# A nanobody interface with a bacterial NifU C-terminal domain protein

The target was a bacterial NIF system FeS cluster assembly NifU C-terminal domain-containing protein.

Target sequence: MELNQKVKKIIDGVRPAVQADGGDVELVDVNAQTGVVTVRLHGACVGCALADITVHAGLEQRLRKSIPEITAVKVTA

Starting nanobody, numbered sequentially along the chain: QVQLQESGGGLVQPGGSLRLSCAASGSDFDLIVMGWYRQAPGKQRELVAAIIDNGRTYYADSVKGRFTISRDNAKNTVYLQMNSLKPEDTAVYYCTAAEFEYLRHYWGQGTQVTVSS

Backbone model:
């Protein structure tokens, strides 16, 4: 699954920054038909609105910049 | 590193308006998120509004329709237009930003907004 591997690599690249802030990010799903990536946020800042916005935006911009097939990132509970 | 400087706070009557500004300075100006938190005495800090460098915005329910966040990416400056102000909007308003490379957050010193007769 080349697309899934590309997405996981980029998410793994962001994890150190998120972990330094007391959280983590988990890849849940990559929908190849829609280009939607689903992630779950973990850690001490779960429910911290600004931290969630930052990780969401940071991941989405990284993925869309590097992988043309990606259209959006969704955060699930 | 990034320094954030707020301005535009003050005393205003109920129903009035204020516009807050926050300018970012330093090296590394790739700020993916800019926004505003507020904290009233004895209350928890709450997110008021945030804006992404692509223009997407987020607002607390308590301020929707009354506050508007905007940013000027060329100036690395975020603005909060606060209309129809109420006494419950009284708080210290903190500018915040996150840079793209490490997703690190930065905070301003805060600016007081007081809504009172």
């Amino acid at each position: 699954m080349e697309l899934n591997q590309k997405v996981k690599k980029i998410i793994d690249g962001v994890r150190p920054a998120v972990q330094a802030d007391g959280g983590d990010v988990e890849l849940v799903d990559v929908n190849a038909q829609t280009g939607v990536v689903t992630v779950r946020l973990h850690g001490a800042c779960v429910g911290c609105a600004l931290a969630d916005i930052t990780v969401h935006a940071g991941l989405e911009q990284r993925l869309r910049k590097s992988i043309p097939e990606i259209t959006a990132v969704k955060v699930t509970a | 590193q990034v320094q954030l400087q707020e301005s535009g706070g003050g005393l205003v009557q109920p129903g009035g308006s204020l516009r807050l500004s926050c300018a970012a300075s330093g090296s590394d100006f790739d700020l993916i998120v800019m926004g505003w938190y507020r904290q009233a005495p004895g209350k928890q800090r709450e997110l008021v509004a945030a804006i992404i460098d692509n223009g997407r915005t987020y607002y607390a329910d308590s301020v929707k329709g009354r506050f508007t966040i905007s940013r000027d990416n060329a100036k690395n400056t975020v603005y909060l237009q606060m209309n129809s102000l109420k006494p419950e909007d009284t708080a210290v308003y903190y500018c915040t930003a996150a840079e793209f490379e490490y997703l690190r957050h930065y905070w301003g010193q805060g600016t007081q907004v007081t809504v009172s007769s």

All structures and effects on binding reported here came from computation, and none was measured experimentally.

## CDR3 and the target's helical face

The first variant, Phe100→Tyr/Leu103→Phe, was predicted to strengthen binding and became the incumbent. In CDR3, Leu103 had packed only against target Thr54, whereas Phe103 also reached Val14, Val18, Val55, Gly58 and Arg62. Tyr100 preserved its predecessor's packing and backbone hydrogen bond with target Arg62, while binder Arg56 lost a salt bridge to target Glu60. The phenyl ring's fuller coverage of a largely nonpolar surface was the likeliest source of the gain, although neither mutation was tested alone.

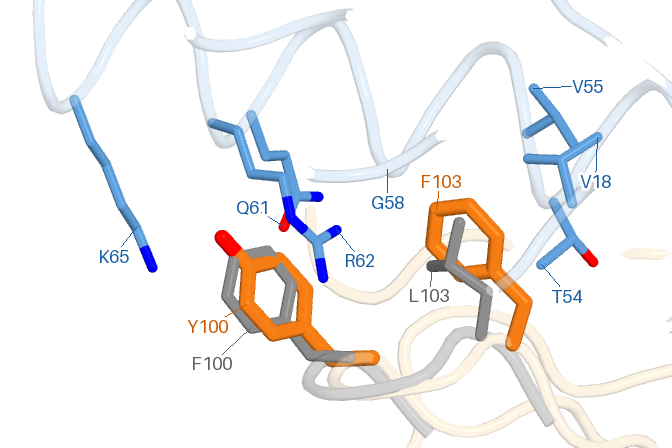
Phe100→Tyr/Leu103→Phe near target Val18, Thr54, Val55, Gly58 and Arg62, with old side chains in gray, new ones in orange and target residues in blue. The close-ups each come from a single predicted structure, whose polar contacts are dashed; the discussion ignores those that don't recur across predictions.

Arg56→Lys/Tyr102→Trp was predicted to weaken binding greatly. Neither residue at CDR2 position 56 held a steady contact, and both rings at CDR3 position 102 merely grazed target Ala17. Elsewhere, binder Val33 gained packing against target Leu50, and binder His105 lost its hydrogen bond to target Thr54. These small shifts did not explain so large a decline.

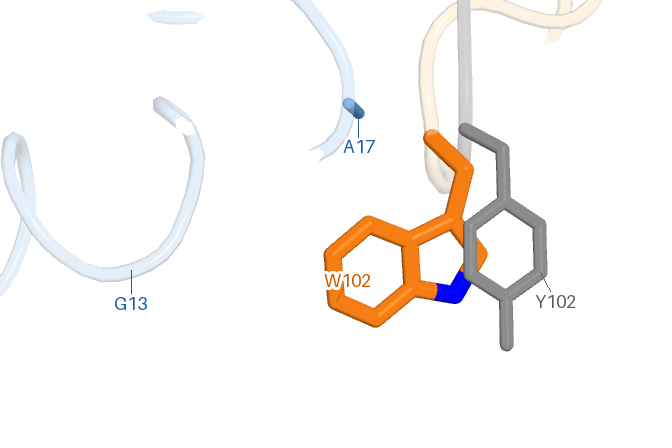
Tyr102→Trp beside target Gly13 and Ala17.

## CDR2 position 50 and the flanking loops

Ala50→Leu brought a large predicted weakening of binding. The CDR2 alanine had lightly touched target Leu50 and Ile53. With leucine in its place, the complex could not be modelled reliably, so no structural cause could be assigned.

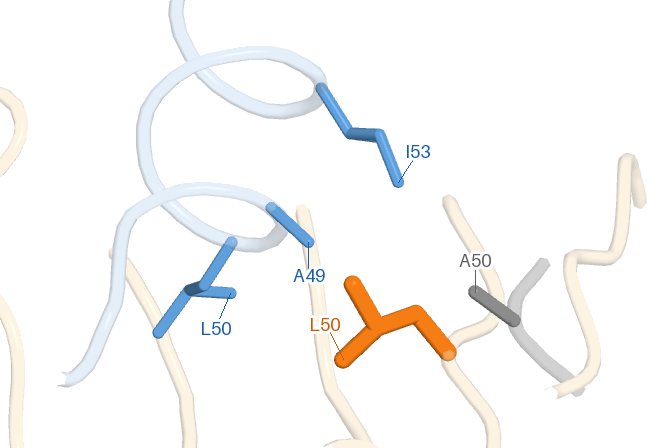
Ala50→Leu beside target Ala49, Leu50 and Ile53.

Ile32→Leu/Tyr100→Glu was also predicted to weaken binding severely. In the incumbent, Ile32 of CDR1 lay against target Ala57 and Gln61, and Tyr100 against target Arg62. The variant had no dependable binding geometry. Although glutamate might be expected to pair with arginine, it also removed a broad ring on which the arginine side chain could rest.

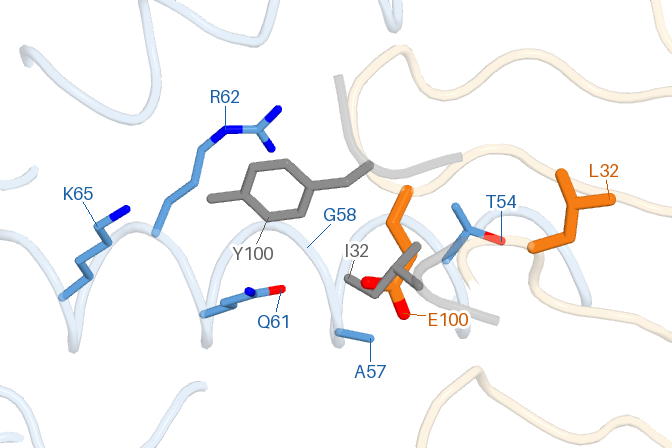
Ile32→Leu/Tyr100→Glu near target Ala57, Gly58, Gln61 and Arg62.

With Ile32→Val/Tyr100→Glu, predicted binding again weakened sharply, and the placement of the nanobody was uncertain. Valine retained isoleucine's branching but offered one carbon less to target Ala57 and Gln61. Glu100, common to both variants, was the natural suspect, but the changes at binder position 32 could also have contributed.

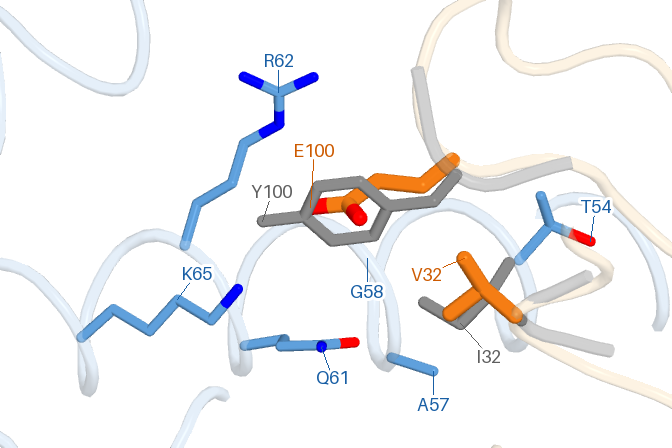
Ile32→Val/Tyr100→Glu near target Ala57, Gly58, Gln61 and Arg62.

Ala50→Leu/Asp53→Asn was predicted to strengthen binding, and both CDR2 mutations entered the incumbent. Binder Leu50 packed against target Ala49 and Leu50, replacing alanine's marginal contact, and Asn53 kept the aspartate's hydrogen bond to target Gln61. Binder Val33 exchanged target Ile53 for Leu50, while binder His105 lost its packing and hydrogen bond with target Thr54.

Because the same leucine had fared poorly alone, its effect evidently depended on binder position 53. Removing a negative charge in the vicinity of target Glu60 may have helped, but the contacts did not establish this, and Asp53→Asn was never tested separately.

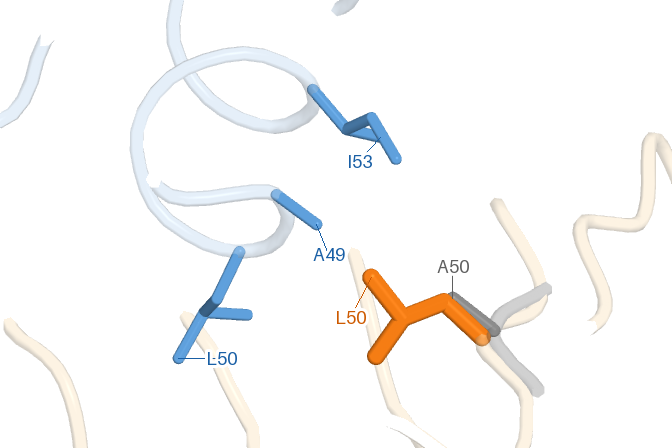
Ala50→Leu, from the variant also carrying Asp53→Asn, beside target Ala49, Leu50 and Ile53.

## Aromatic side chains in CDR2 and CDR3

Tyr58→Val/Tyr100→Val was predicted to weaken binding substantially. Val58 in CDR2 still packed against target Ile53, as the tyrosine had. Val100 retained the backbone hydrogen bond to target Arg62 but no longer packed against it. This suggested that the ring supplied something the backbone bond could not, though the smaller side chain at position 58 may have shared the cost.

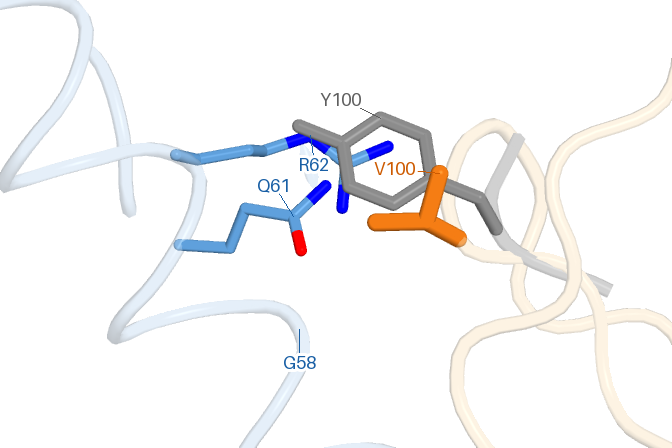
Tyr100→Val near target Gly58, Gln61 and Arg62.

A large predicted loss of binding strength also followed Tyr58→Thr/Phe103→Tyr. Thr58 maintained contact with target Ile53. Tyr103 kept most of the phenylalanine's packing and added a hydrogen bond to target Arg62, but lost target Gly58. Binder Glu101 meanwhile gave up its backbone hydrogen bond to Arg62, and binder Ile32 left target Gln61, although binder Val33 regained target Ile53. Accommodating the hydroxyl may have disturbed CDR3, but its effect could not be separated from that of Thr58.

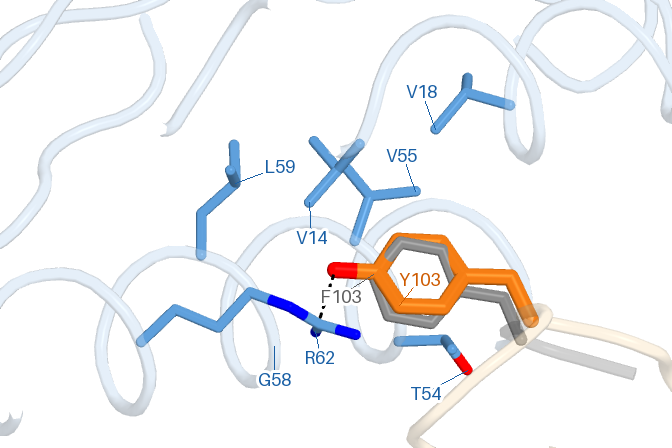
Phe103→Tyr among target Val14, Val18, Thr54, Val55, Gly58 and Arg62.

## CDR2 opposite target Ala49, Leu50 and Ile53

The single mutation Leu50→Val was predicted to weaken binding. The shorter side chain kept target Leu50 and gained Ile53 but no longer reached Ala49. Binder Val33 lost target Leu50, while binder His105 recovered its packing and hydrogen bond with target Thr54. With Asn53 present in the binder, leucine's reach toward target Ala49 appeared to be worth more than those recovered contacts.

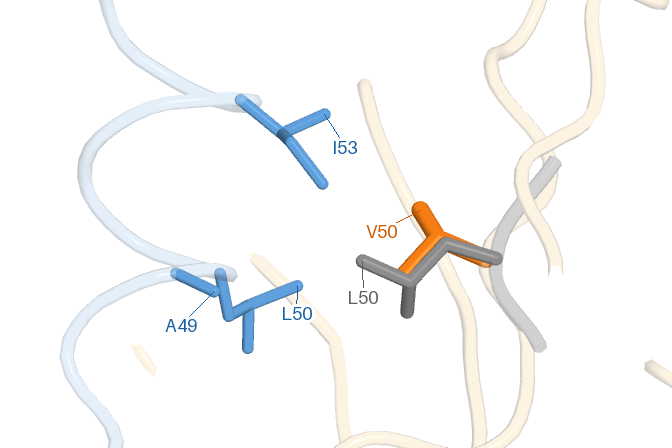
Leu50→Val beside target Ala49, Leu50 and Ile53.

Leu50→Lys/Tyr100→Phe weakened predicted binding drastically and yielded no trustworthy model of the complex. Phe100 had already engaged target Arg62 in the starting design. Suspicion therefore fell mainly on the lysine, which would bring a charge to the nonpolar patch of target Ala49 and Leu50.

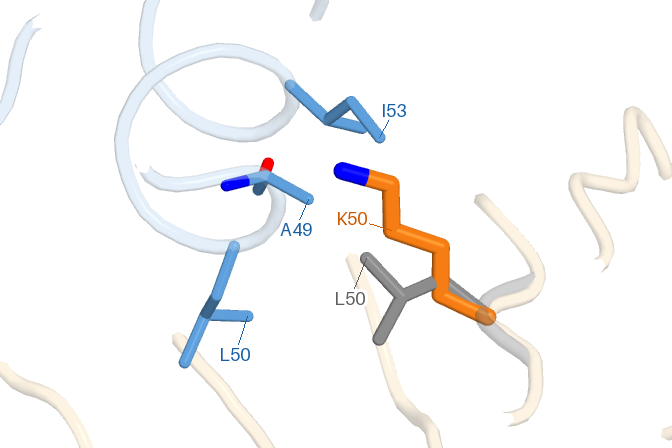
Leu50→Lys near target Ala49, Leu50 and Ile53, with the variant laid onto the incumbent's pose.

Leu50→Tyr/Ile52→Phe was predicted to weaken binding heavily. The incumbent's two aliphatic residues covered target Ala49 and Leu50 from position 50, and target Ile53 and Ala57 from position 52. Two neighbouring rings may have been too bulky against this helical surface, but no reliable arrangement emerged in which to examine that idea.

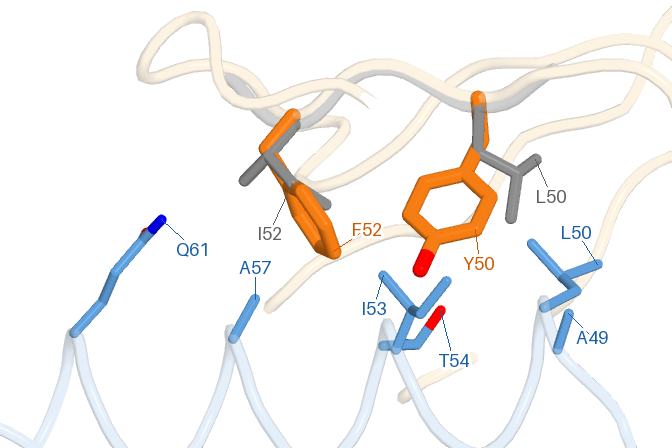
Leu50→Tyr/Ile52→Phe near target Ala49, Leu50, Ile53 and Ala57, with the variant laid onto the incumbent's pose.

## CDR3 positions 102 to 105 and their CDR2 counterparts

For Tyr102→Gln/Phe103→His, the prediction was much weaker binding, with no well-defined docking position. Tyr102 had only brushed target Ala17, whereas Phe103 had packed against target Val18, Thr54, Val55, Gly58 and Arg62. Histidine's smaller, more polar ring was plausibly a poor match for that surface, although Tyr102 might also have supported the loop's shape.

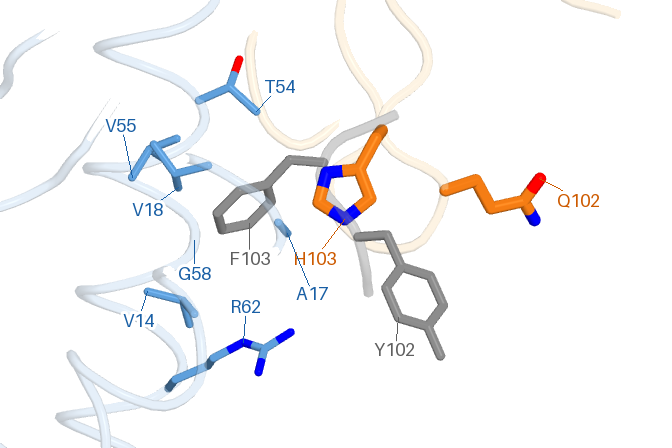
Tyr102→Gln/Phe103→His near target Val14, Ala17, Val18, Thr54, Val55 and Arg62.

Tyr58→Trp/His105→Leu was likewise predicted to weaken binding greatly. Tyr58 had rested on target Ile53, and His105 on target Leu50 and Ala51. Both replacements could in principle suit these nonpolar partners, but the variant could not be placed with confidence, and the decline remained unexplained.

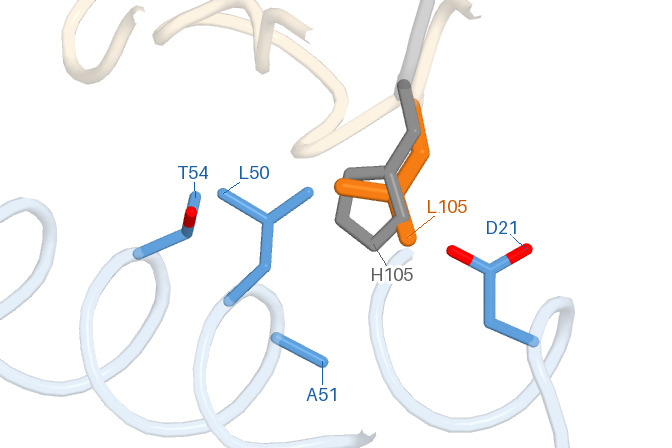
His105→Leu near target Asp21, Leu50, Ala51 and Thr54.

Asn53→Leu/Phe103→Met produced a steep fall in predicted binding strength. Leu53 could not reproduce the hydrogen bond to target Gln61 and scarcely touched it. Met103 kept target Thr54 and Val55 but traded Val18, Gly58 and Arg62 for Ala17 and Asp21. Binder Tyr100 and Glu101 both lost their backbone bonds to target Arg62, and binder Ile32 lost target Gln61. Gains elsewhere, including the restored salt bridge from binder Arg56 to target Glu60, apparently could not offset this loosening around Gln61 and Arg62.

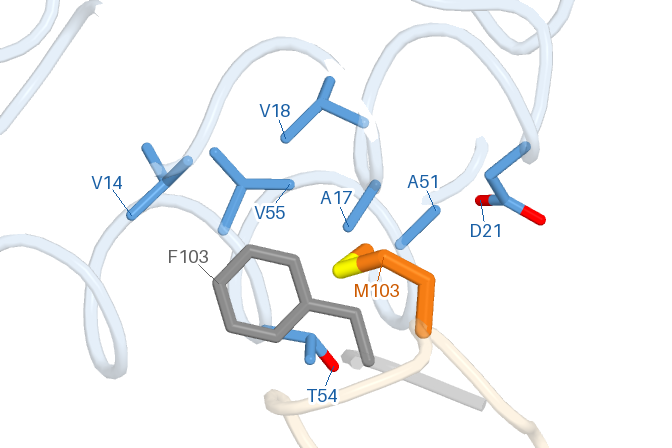
Phe103→Met among target Val14, Ala17, Val18, Asp21, Thr54 and Val55.

## The interface from target Ile53 to Arg62

Ile52→Val was predicted to strengthen binding and was carried forward as the new incumbent. The CDR2 isoleucine had packed against target Ile53 and Ala57. Valine kept only Ala57, and binder Val33 took up the contact with Ile53. Removing one carbon may have let CDR1 and CDR2 settle more comfortably against the helix.

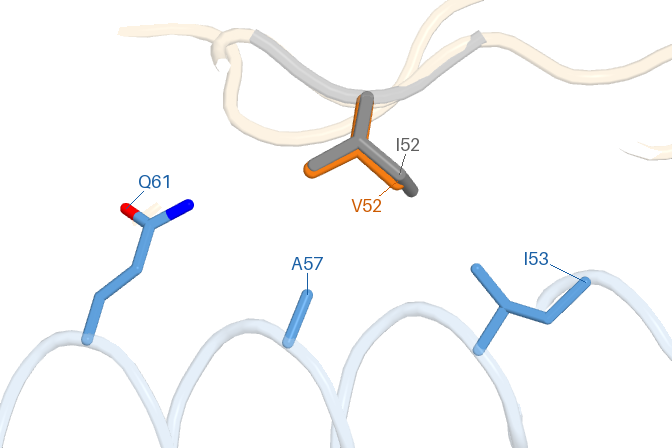
Ile52→Val beside target Ile53, Ala57 and Gln61.

Glu101→Met was predicted to weaken binding by a wide margin. Methionine packed against target Val14, but the backbone hydrogen bonds from binder positions 100 and 101 to target Arg62 disappeared, even though Tyr100 formed a different hydrogen bond to it. Binder Phe103 gained target Asp21, while binder Ile32 and Leu47 lost target Gln61 and Ala49, respectively. Such widespread changes suggested that the hydrophobic side chain had drawn the nanobody into a less favourable position.

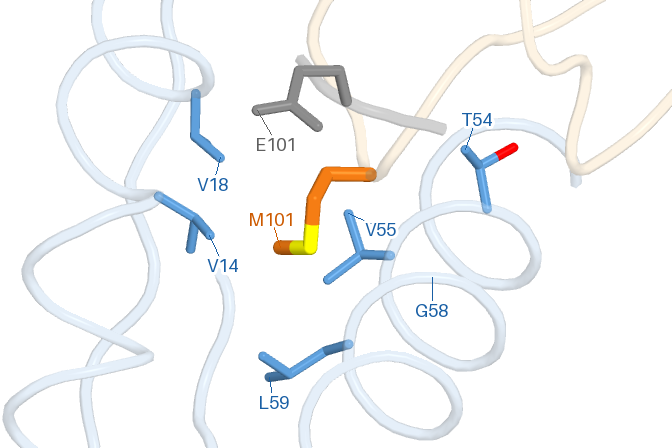
Glu101→Met near target Val14, Val18, Val55 and Gly58, with the incumbent laid onto the variant's pose.

Phe103→Ile on its own was enough to weaken predicted binding severely. Phenylalanine had spanned target Val14, Val18, Thr54, Val55, Gly58 and Arg62, whereas isoleucine packed only against Ala17 and Thr54. This isolated change indicated that hydrophobicity was insufficient here without the reach and flat shape of the ring.

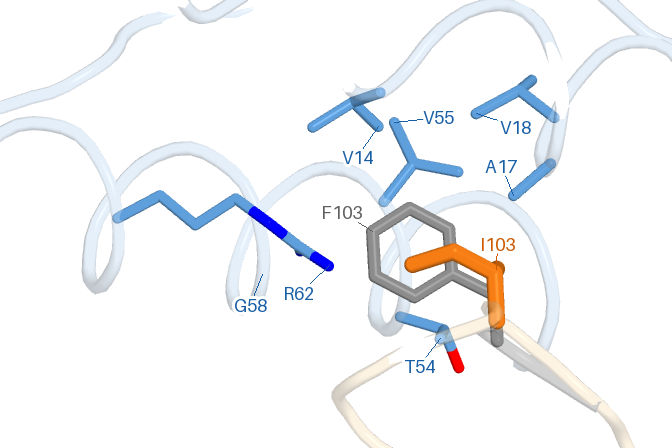
Phe103→Ile among target Val14, Ala17, Val18, Thr54, Val55, Gly58 and Arg62.

Asn53→Ser/His105→Met was predicted to weaken binding considerably. The shorter serine lost the hydrogen bond to target Gln61 and made only glancing contact, although binder Tyr100 gained packing there. Met105 lay against target Leu50 and Ala51, as histidine had. The missing hydrogen bond was the most visible cause, but a cost from methionine could not be excluded.

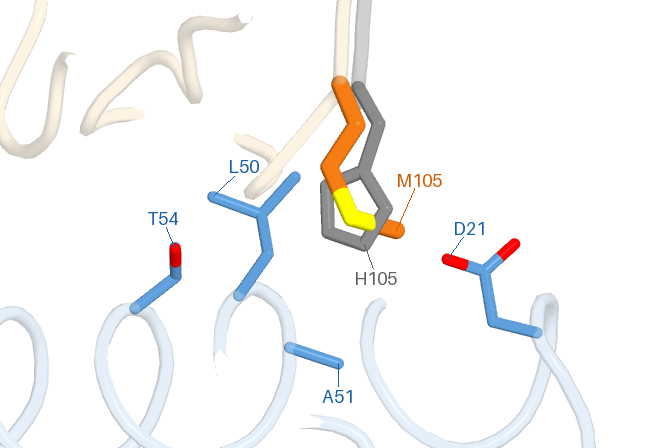
His105→Met near target Asp21, Leu50, Ala51 and Thr54.

## The complex as a whole

The best design carried Ala50→Leu/Ile52→Val/Asp53→Asn/Phe100→Tyr/Leu103→Phe. It was predicted to bind far more strongly than the starting nanobody, and its interface was modelled with confidence.

Final sequence: QVQLQESGGGLVQPGGSLRLSCAASGSDFDLIVMGWYRQAPGKQRELVALIVNNGRTYYADSVKGRFTISRDNAKNTVYLQMNSLKPEDTAVYYCTAAEYEYFRHYWGQGTQVTVSS

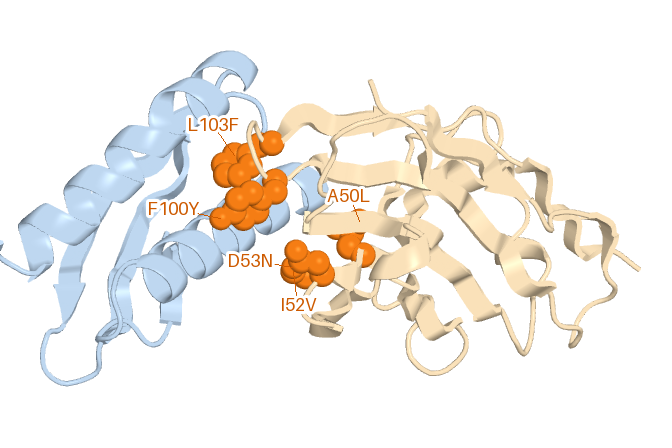
The final complex, with the target in pale blue, the binder in pale orange and side chains that differ from the start as orange spheres.

The predictions favoured a binder that covered the target's helical face with closely fitted nonpolar side chains. The clearest preference was for phenylalanine at binder position 103, spanning the surface from target Val14 and Val18 to Thr54, Val55 and Gly58. Target Arg62 was best served by an aromatic ring at binder position 100 and backbone hydrogen bonds from positions 100 and 101, with glutamate retained at 101. At target Gln61, the favoured partners were a hydrogen-bonding Asn53 and a closely packed Ile32.

Along target Ala49 to Ala57, the predictions favoured a small valine at binder position 52 and a leucine at 50, the latter only in company with Asn53. Binder Val33, Tyr37, Leu47, Tyr58, Thr96, Ala98 and His105 completed this surface, with framework Tyr37 also hydrogen bonding to the backbone of target Leu50.

The changes to avoid, on these predictions, were replacement of Phe103 and methionine at binder position 101. Paired mutations also argued, less conclusively, against charge at 50, rings at 50 and 52, loss of the ring at 100, loss of the hydrogen bond at 53 and replacement of Tyr58 or His105. New contacts seldom paid off when they came at the expense of the binder's hold on target Gln61 and Arg62.